# Binding the β-sheet of a bacterial Rep protein

An exposed β-strand poses a double chemical problem. Its backbone offers hydrogen bonds to a partner in the right register, while the side chains around it need complementary shape and charge. At this site on a bacterial Rep protein, those side chains were a mixture of aromatic, aliphatic and charged groups. Nothing here was measured: every structure and every effect on binding is a computed prediction.

Target sequence: MVVDYPSSRWLFLTLTVRNCEIGELGTVLTAMNAAFKRMEKRKELSPVQGWIRATEVTRGKDGSAHPHFHCLLMVQPSWFKGKNYVKHERWVELWRDCLRVNYEPNIDIR

Starting minibinder, 92 residues: QTAEEAVREAFSKLLRKIGGDLKSMQVRRPNPDTLDVILRIRFPDGRNVTIEASYRLPDDDDDDDEDELSPANRAGFQALAKMAEKLYEFLQ

The predicted pose of the binder on its target:
């Protein structure tokens, strides 16, 4: 990362929702954006110094849309100490709760 | 140098690498500590991609009130461009 934050660590996060019909895509993307804004404000994300997000939509086998947020988070090293560390299961809970859905969305973390 | 030119400079390596055409950009400072950028990019295959980024600026905002191109803003743009490049590498 940039010289100003030489000790920063990186987290790659892919946030998804369930496939939707093409006609619903605009509404789904709006909901994902609102959910991301809610998640960004959660205490667990306070160590995040910056983020960048790209929106990608892939197609399912049945022609449905599968929207993704591909996110890179620049986080303070303290993130990885036990108290602030967010495990995969907790990321799923955070995203689900922020999306306000009743299913478990897929999340990839690297 | 304008804010737009600074954003283009910082993102130029990424735009060249991915082959995208920058259709629009917005640069905002929603508070003294935060730099937000929204880029809309058109690819040769017809896709439109929106890249959004937010970066927490280091402490030197005492010079920023009057000039879009402060040292802090430039460093922030360069940080965002590096983050975008890294994200692109992950998406390959």
């Amino acid at each position: 990362m940039v010289v100003d934050y030489p000790s920063s660590r990186w987290l790659f996060l892919t946030l998804t929702v369930r496939n939707c019909e093409i006609g619903e895509l605009g509404t789904v993307l709006t909901a994902m954006n609102a959910a991301f804004k809610r998640m960004e404000k959660r205490k667990e994300l306070s160590p995040v110094q910056g983020w960048i997000r790209a929106t990608e939509v892939t197609r399912g086998k049945d022609g449905s849309a599968h929207p993704h947020f591909h996110c890179l988070l620049m986080v303070q090293p303290s993130w990885f100490k036990g108290k602030n560390y967010v495990k995969h299961e907790r990321w799923v809970e955070l995203w689900r709760d922020c999306l306000r859905v009743n299913y478990e969305p897929n999340i990839d973390i690297r | 140098q304008t804010a737009e030119e600074a954003v283009r400079e910082a993102f130029s390596k990424l735009l060249r690498k991915i082959g995208g055409d920058l259709k629009s950009m917005q640069v905002r400072r929603p508070n003294p500590d935060t730099l937000d950028v929204i880029l809309r990019i058109r690819f040769p295959d017809g896709r439109n991609v929106t890249i959004e980024a937010s970066y927490r600026l280091p402490d030197d905002d005492d010079d920023d009130d009057e000039d879009e191109l402060s040292p802090a803003n430039r460093a922030g743009f360069q940080a965002l461009a590096k983050m975008a490049e890294k994200l692109y590498e992950f998406l390959q």

In the starting model, the binder's third strand paired with the target's sheet, and its second helix lay against the sheet's face. Each round mutated the template, meaning the best binder so far, and was judged against it.

## Round 1: p.Leu80Met

Leu80, in the binder's second helix, only grazed target Trp51 and Ile52. In a word, the prediction for p.Leu80Met was "better", and by a large margin. This variant became the template.

Met80 merely brushed target Ile52, while binder Leu91 gained packing against target Phe12. Flexible, unbranched methionine may have let the helix settle more comfortably, but the contacts hardly explained so large a gain.

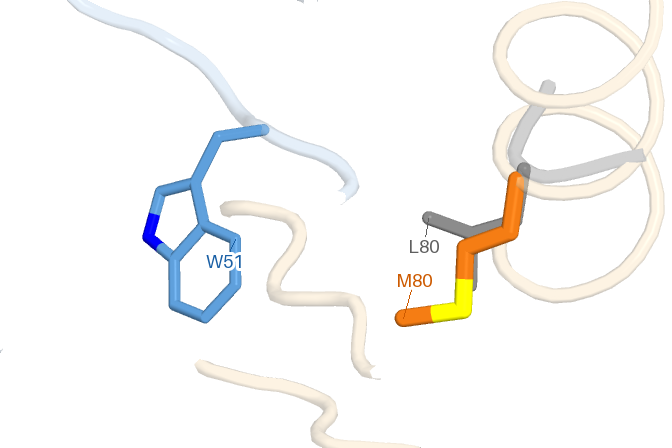
Close-up of p.Leu80Met with target Trp51, showing, as in all close-ups, the old side chain in gray, the new one in orange and target residues in blue. Only one of the repeated predictions is pictured each time, with dashes for its possible hydrogen bonds; a bond that most other predictions lack is treated as absent in the text.

## Round 2: p.Leu91Glu

Leu91, at the end of the second helix, packed against target Phe12 and His70. Introducing p.Leu91Glu was predicted to make binding no different, and the template stayed.

Glu91 kept the contact with target His70 but lost Phe12. This position probably lay near enough to solvent to accept a charge.

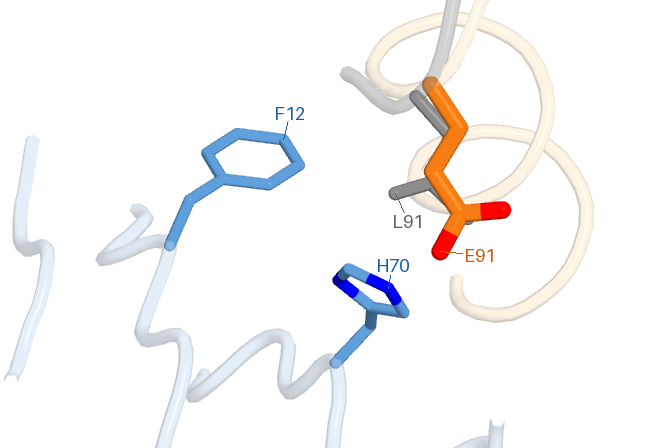
Close-up of p.Leu91Glu with target Phe12 and His70.

## Round 3: p.Thr34Arg and p.Phe90Tyr

Thr34, in the second strand, had no lasting target contact, whereas Phe90, in the second helix, rested on target Phe12 and Leu72. The double variant behaved in the model as an improved binder, and both mutations entered the template.

Arg34 formed a salt bridge with target Glu40. Tyr90 stayed on target Phe12 and reached Arg110, while binder Met83 picked up target Leu72. The new charge pair could have helped, as could a polar-tipped ring beside arginine, but their contributions were not separated.

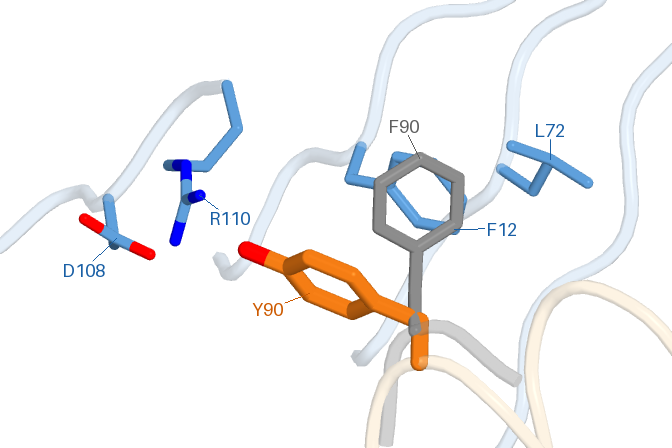
Close-up of p.Phe90Tyr with target Phe12, Leu72, Asp108 and Arg110.

## Round 4: p.Tyr55Phe

Tyr55, in the third strand, hydrogen-bonded to target Tyr5 and packed against it and Met74. Following p.Tyr55Phe, the complex was predicted to be much less stable, so tyrosine was retained.

Phe55 kept that packing and added target Gly50, but the hydrogen bond disappeared, and binder Met83 and Leu87 lost some packing. Since only a hydroxyl had been removed, that group probably helped position the target's N-terminal loop.

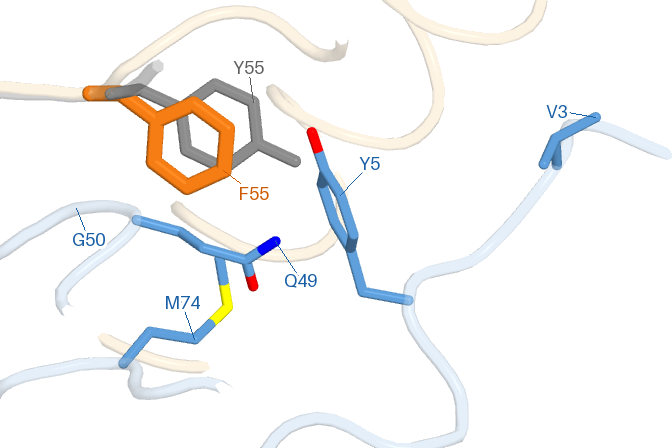
Close-up of p.Tyr55Phe with target Tyr5, Gly50 and Met74.

## Round 5: p.Ile51Leu and p.Lys86Ala

Ile51, in the third strand, lay against target Ile52, and Lys86, in the second helix, against target Trp10 and Leu72. One word for this pair's predicted effect was "better". Both mutations were carried forward.

Leu51 extended its packing to target Ala54. Ala86 kept only target Trp10, and binder Met83 lost target Trp10 and Gly50. Leucine may have fitted the sheet better, or removing lysine's charge may have suited this hydrophobic patch; neither was tested alone.

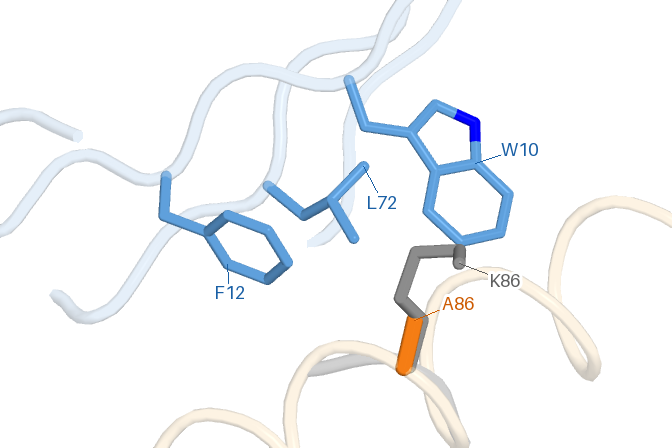
Close-up of p.Lys86Ala with target Trp10, Phe12 and Leu72.

## Round 6: p.Ala79Glu and p.Ala84Thr

In the second helix, Ala79 made no persistent target contact and Ala84 just grazed target Ile52. Adding p.Ala79Glu and p.Ala84Thr was expected to make binding far weaker, and neither was kept.

Glu79 brushed target Ser8, Trp10 and Met74, and Thr84 still grazed Ile52. The binder shifted, and its Glu52, Tyr55 and Leu87 all lost packing. A β-branched threonine might have unsettled the helix, although the glutamate could also have contributed.

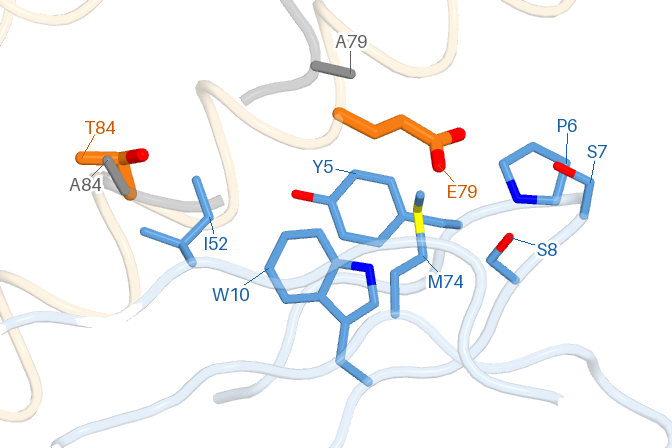
Close-up of p.Ala79Glu and p.Ala84Thr with target Ser8, Trp10, Ile52 and Met74.

## Round 7: p.Ser54Ala and p.Met83Gly

Ser54, in the third strand, met target Trp51 through backbone hydrogen bonding and packing. Met83, in the second helix, covered target Trp51, Ile52 and Leu72. This variant was modelled as a severely compromised binder, and the template stood.

Ala54 preserved serine's interactions, but Gly83 had no stable contact. The binder moved, its Tyr55, Ala86 and Leu87 losing target Tyr5, Trp10 and Phe12, respectively. The missing methionine was the likelier cause, though this round alone could not establish that.

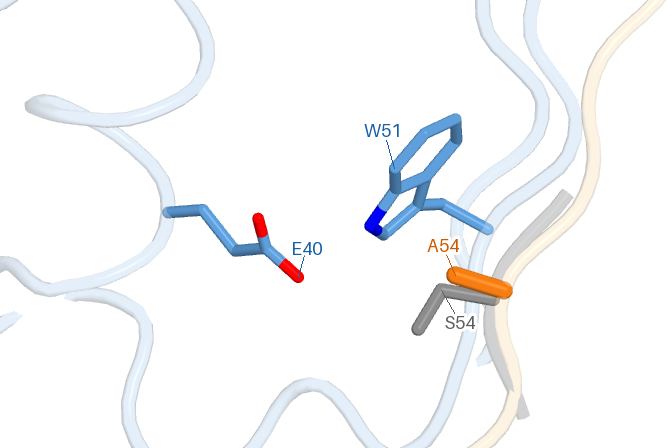
Close-up of p.Ser54Ala with target Glu40 and Trp51.

## Round 8: p.Asn31Ala and p.Ala75His

Asn31 sat in a binder loop without regular target contact, and Ala75, in the second helix, touched target Val2 and Val3. After these mutations the computed complex was about equally stable, so the template was unchanged.

Ala31 likewise made no lasting contact, while His75 lay against target Val2 and Asp4. The target's N-terminal loop apparently accommodated a polar ring without rewarding it.

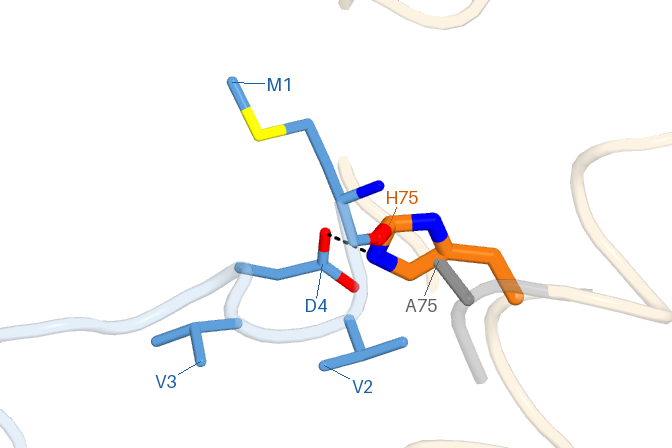
Close-up of p.Ala75His with target Val2, Val3 and Asp4.

## Round 9: p.Thr50Val and p.Ala79Glu

Thr50, in the third strand, paired through its backbone with target Thr55; Ala79 had no consistent partner. The prediction for p.Thr50Val with p.Ala79Glu could be summed up as "neutral", and neither was adopted.

Val50, similar in shape to threonine, kept the backbone pairing. Glu79 approached the like charge of target Asp4, while binder Met83 gained target Trp10 and Met74. Tolerance of glutamate here cast more suspicion on p.Ala84Thr in round 6, without proving it responsible.

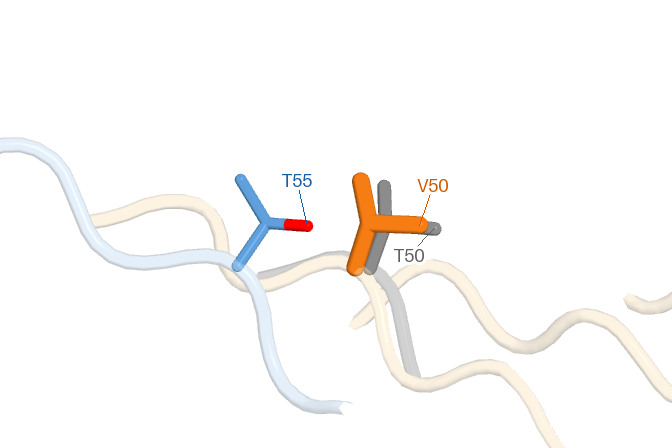
Close-up of p.Thr50Val with target Thr55.

## Round 10: p.Met83Gly

Met83, which packed against target Trp51, Ile52 and Leu72, was now mutated alone. By prediction, p.Met83Gly should have made binding much weaker, and methionine stayed.

Gly83 had no lasting contact, and the shifted binder lost the same helix and strand packing as in round 7. Its Phe77 moved onto target Gly50, Ile52 and Met74, apparently an inadequate substitute. Removing methionine probably left a hydrophobic gap that this variant could not make good, and glycine may also have loosened the helix.

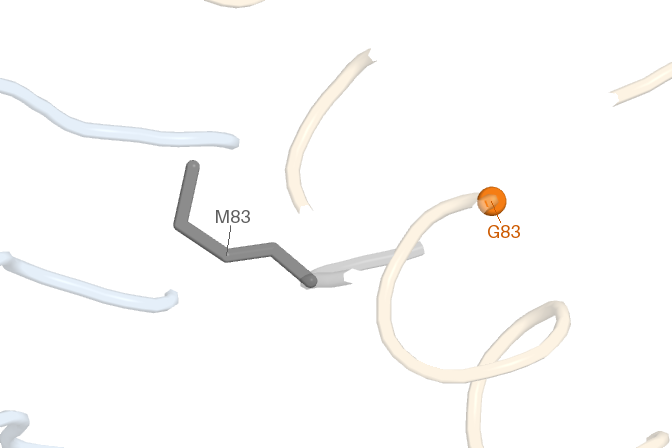
Close-up of p.Met83Gly, with the old binder laid onto the new pose and no target residue near enough to draw.

## Round 11: p.Ala75Phe

Ala75 nestled against target Val2 and Val3. Variant p.Ala75Phe was predicted to be a badly compromised binder and was set aside.

Phe75 lay on target Tyr5 instead. Farther away, binder Thr50 lost its backbone pairing with target Thr55, and binder Leu87 left target Phe12. Histidine had been tolerated, so a ring as such was probably acceptable; the larger, more hydrophobic phenyl group may have drawn the interface out of alignment.

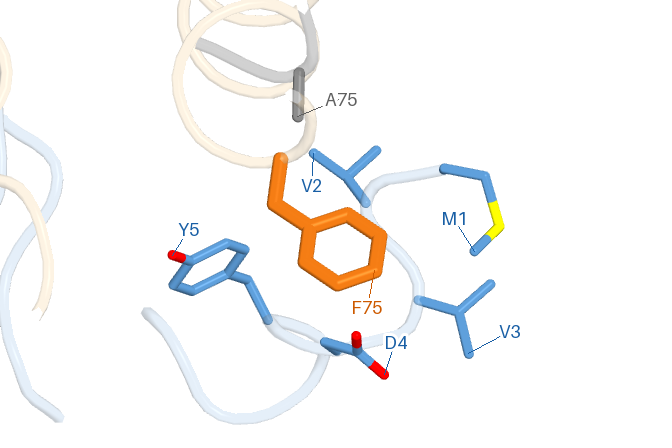
Close-up of p.Ala75Phe with target Val2, Val3 and Tyr5.

## Round 12: p.Ala72Arg and p.Met83Gly

Ala72, in the second helix, lightly touched target Val3, while Met83 lay on target Trp51, Ile52 and Leu72. With p.Ala72Arg and p.Met83Gly, the modelled complex was about as stable as before. The template remained.

The binder shifted, with Gly83 skimming target Trp10, Ile52 and Leu72. Binder Arg72 and Ala75 packed on target Tyr5, and binder Met80 on target Gly50, although the third strand lost packing. Comparison with round 10 suggested that arginine offset the missing methionine, perhaps by supporting another placement.

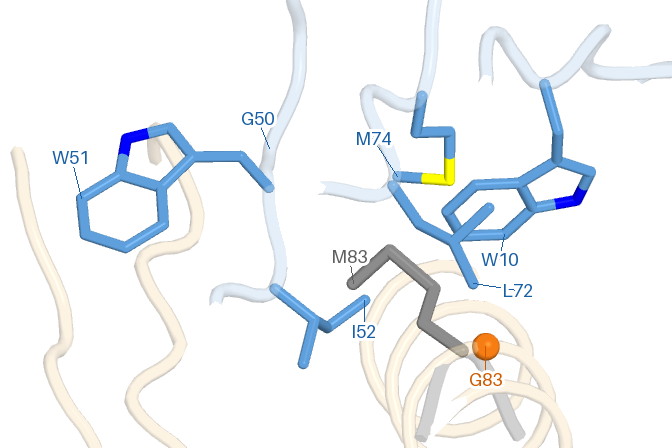
Close-up of p.Met83Gly with target Trp10, Trp51, Ile52 and Leu72.

## Round 13: p.Tyr90Ala

Tyr90 packed against target Phe12 and Arg110. The short verdict on p.Tyr90Ala was "worse", with a large predicted loss, so tyrosine stayed.

Ala90 still touched target Phe12 but no longer reached Arg110, and binder Leu51 and Tyr55 lost target Ile52 and Tyr5, respectively. A methyl group probably could not replace the broad ring that anchored this end of the helix.

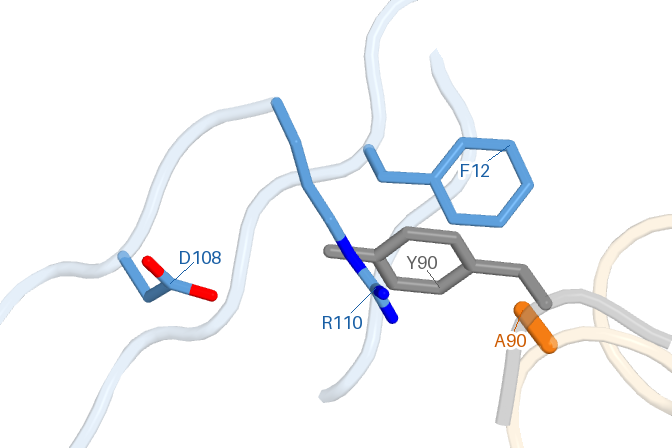
Close-up of p.Tyr90Ala with target Phe12, Asp108 and Arg110.

## Round 14: p.Glu52Leu and p.Ala53Gln

In the third strand, Glu52 packed on target Trp51 and held target Arg53 by backbone hydrogen bonding and a salt bridge. Ala53 faced target Ile52. Adding both mutations was predicted to weaken binding greatly, and they were discarded.

Leu52 retained everything except the salt bridge, and Gln53 still touched target Ile52, but binder Thr50 lost its backbone pairing. The missing charge, crowding by glutamine, or both could have been responsible.

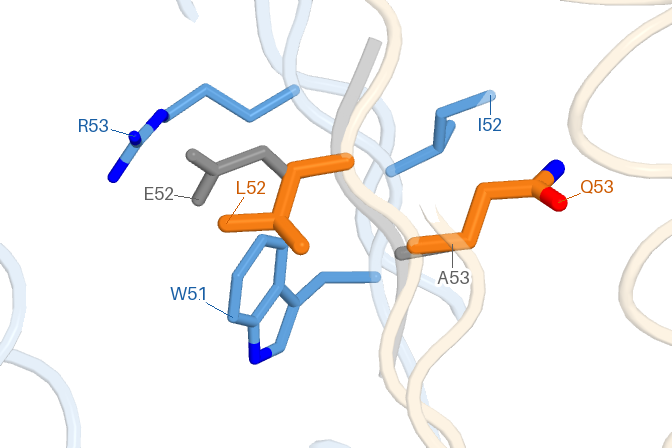
Close-up of p.Glu52Leu and p.Ala53Gln with target Trp51, Ile52 and Arg53.

## Round 15: p.Thr50Ile and p.Leu57Trp

Thr50 was backbone-paired with target Thr55, and Leu57, in the loop after the third strand, grazed target Tyr5. In the calculation this variant behaved as a greatly compromised binder, leaving the template in place.

Ile50 kept the pairing, Trp57 found no steady partner, and binder Leu51 lost target Ile52. Because valine had been tolerated at position 50, bulky tryptophan seemed the likelier cause, but the contacts did not settle it.

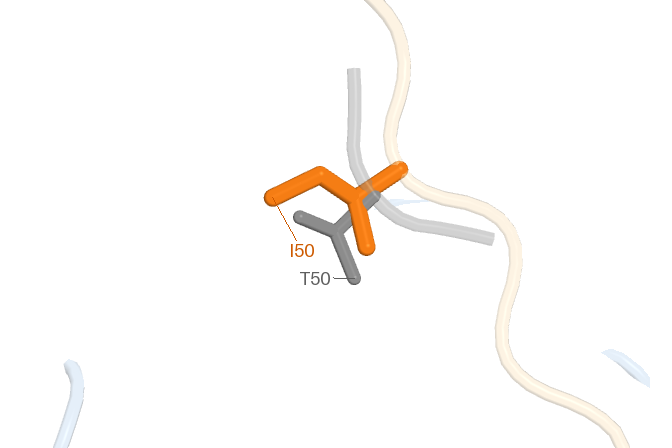
Close-up of p.Thr50Ile, with no target residue close enough to be drawn.

## Round 16: p.Ala53Arg

Ala53 rested its methyl group on target Ile52. Following p.Ala53Arg, the complex was predicted to be far less stable, and alanine was retained.

The binder could not be placed with confidence, so no new contacts could be described. A long, charged side chain probably had no room against this hydrophobic residue, an interpretation consistent with the glutamine variant in round 14.

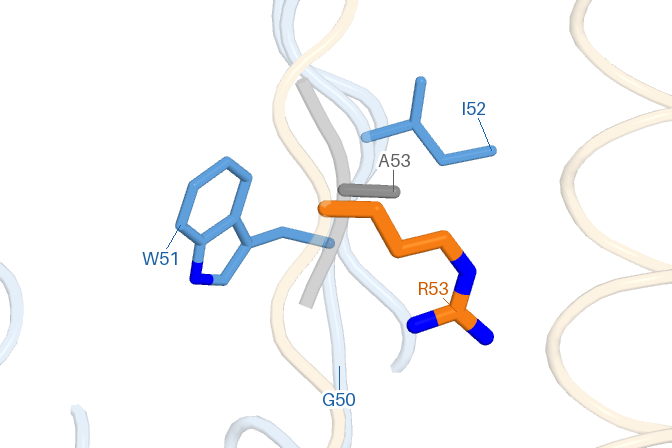
Close-up of p.Ala53Arg with target Gly50, Trp51 and Ile52.

## Round 17: p.Glu52Tyr and p.Pro58Met

Glu52 lay on target Trp51 and formed its salt bridge with target Arg53, while loop residue Pro58 touched target Val3. Summed up, the prediction for this pair was "much worse", and neither mutation was kept.

Tyr52 preserved the packing and backbone bonding but not the salt bridge, and Met58 contacted target Tyr5 instead of Val3. As in round 14, binder Thr50 lost its pairing. The recurrence suggested a role for glutamate's charge, although losing proline's rigidity could also have mattered.

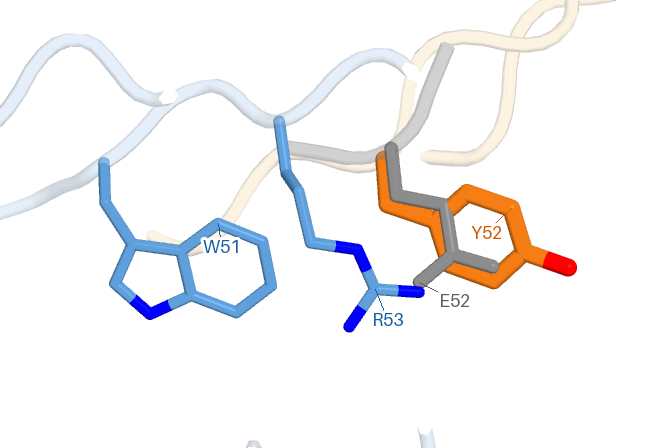
Close-up of p.Glu52Tyr with target Trp51 and Arg53.

## Round 18: p.Tyr90Arg

Tyr90 spanned target Phe12 and Arg110. Introducing p.Tyr90Arg was expected to make binding far weaker, and the template was kept.

Arg90 made no persistent contact, and the binder shifted, losing packing from its Met83, Ala86 and Leu87. Repulsion from target Arg110 may have contributed. Together with the alanine result, this suggested a need for aromatic surface rather than length alone.

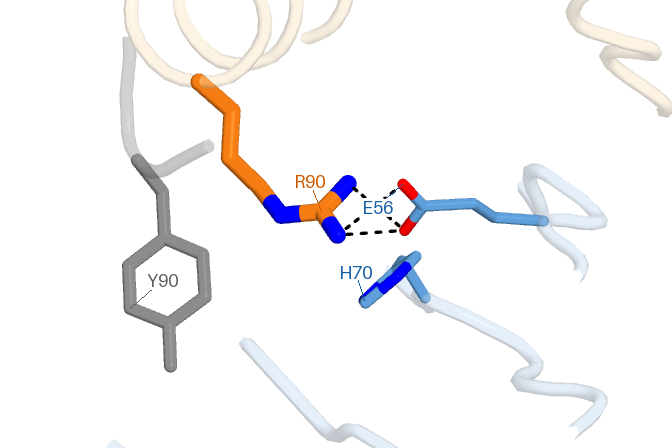
Close-up of p.Tyr90Arg with target Glu56 and His70, the old binder being laid onto the new pose.

## The final design

The best design overall came from round 5 and carried p.Thr34Arg, p.Ile51Leu, p.Leu80Met, p.Lys86Ala and p.Phe90Tyr. It was predicted to bind far better than the starting binder, with a confidently modelled interface.

Final sequence: QTAEEAVREAFSKLLRKIGGDLKSMQVRRPNPDRLDVILRIRFPDGRNVTLEASYRLPDDDDDDDEDELSPANRAGFQAMAKMAEALYEYLQ

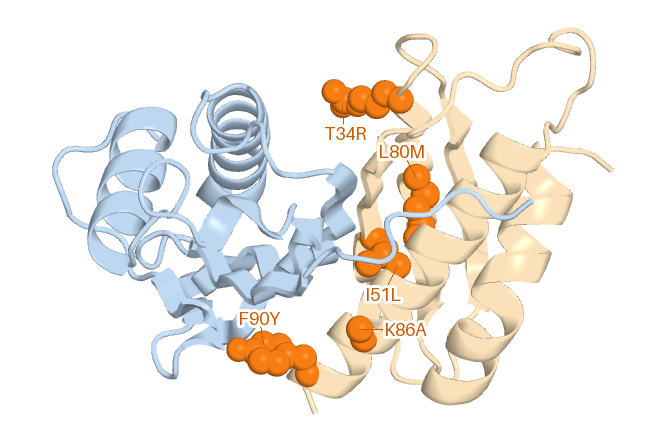
The whole final complex, with the target in pale blue, the binder in pale orange and side chains that differ from the start as orange spheres.

## What this target wants from a binder

The predictions favored a paired strand backed by a hydrophobic helix face. Binder positions 50, 52, 54 and 56 bonded through their backbones to target Thr55, Arg53, Trp51 and Gln49, respectively. Along that strand, the preferred side chains were a small Ala53 against target Ile52 and a Tyr55, hydroxyl included, beside target Tyr5. Aliphatic Leu51 and acidic Glu52, the partner of target Arg53, also appeared favorable, though neither was tested alone.

On the binder's helix, the models favored methionine at 80, hydrophobic bulk at 83 and an aromatic ring at 90, with Leu87 packing on target Phe12, Ile52, His70 and Leu72. Binder Ala86 on target Trp10 and binder Arg34 opposite target Glu40 each arrived in a beneficial pair. Binder position 91 tolerated a negative charge.

The predictions argued against arginine at binder position 53, phenylalanine at 55 or 75, alanine or arginine at 90, and glycine at 83 without a compensating change. More tentatively, they disfavored losing the charge at 52, threonine at 84 and tryptophan at 57.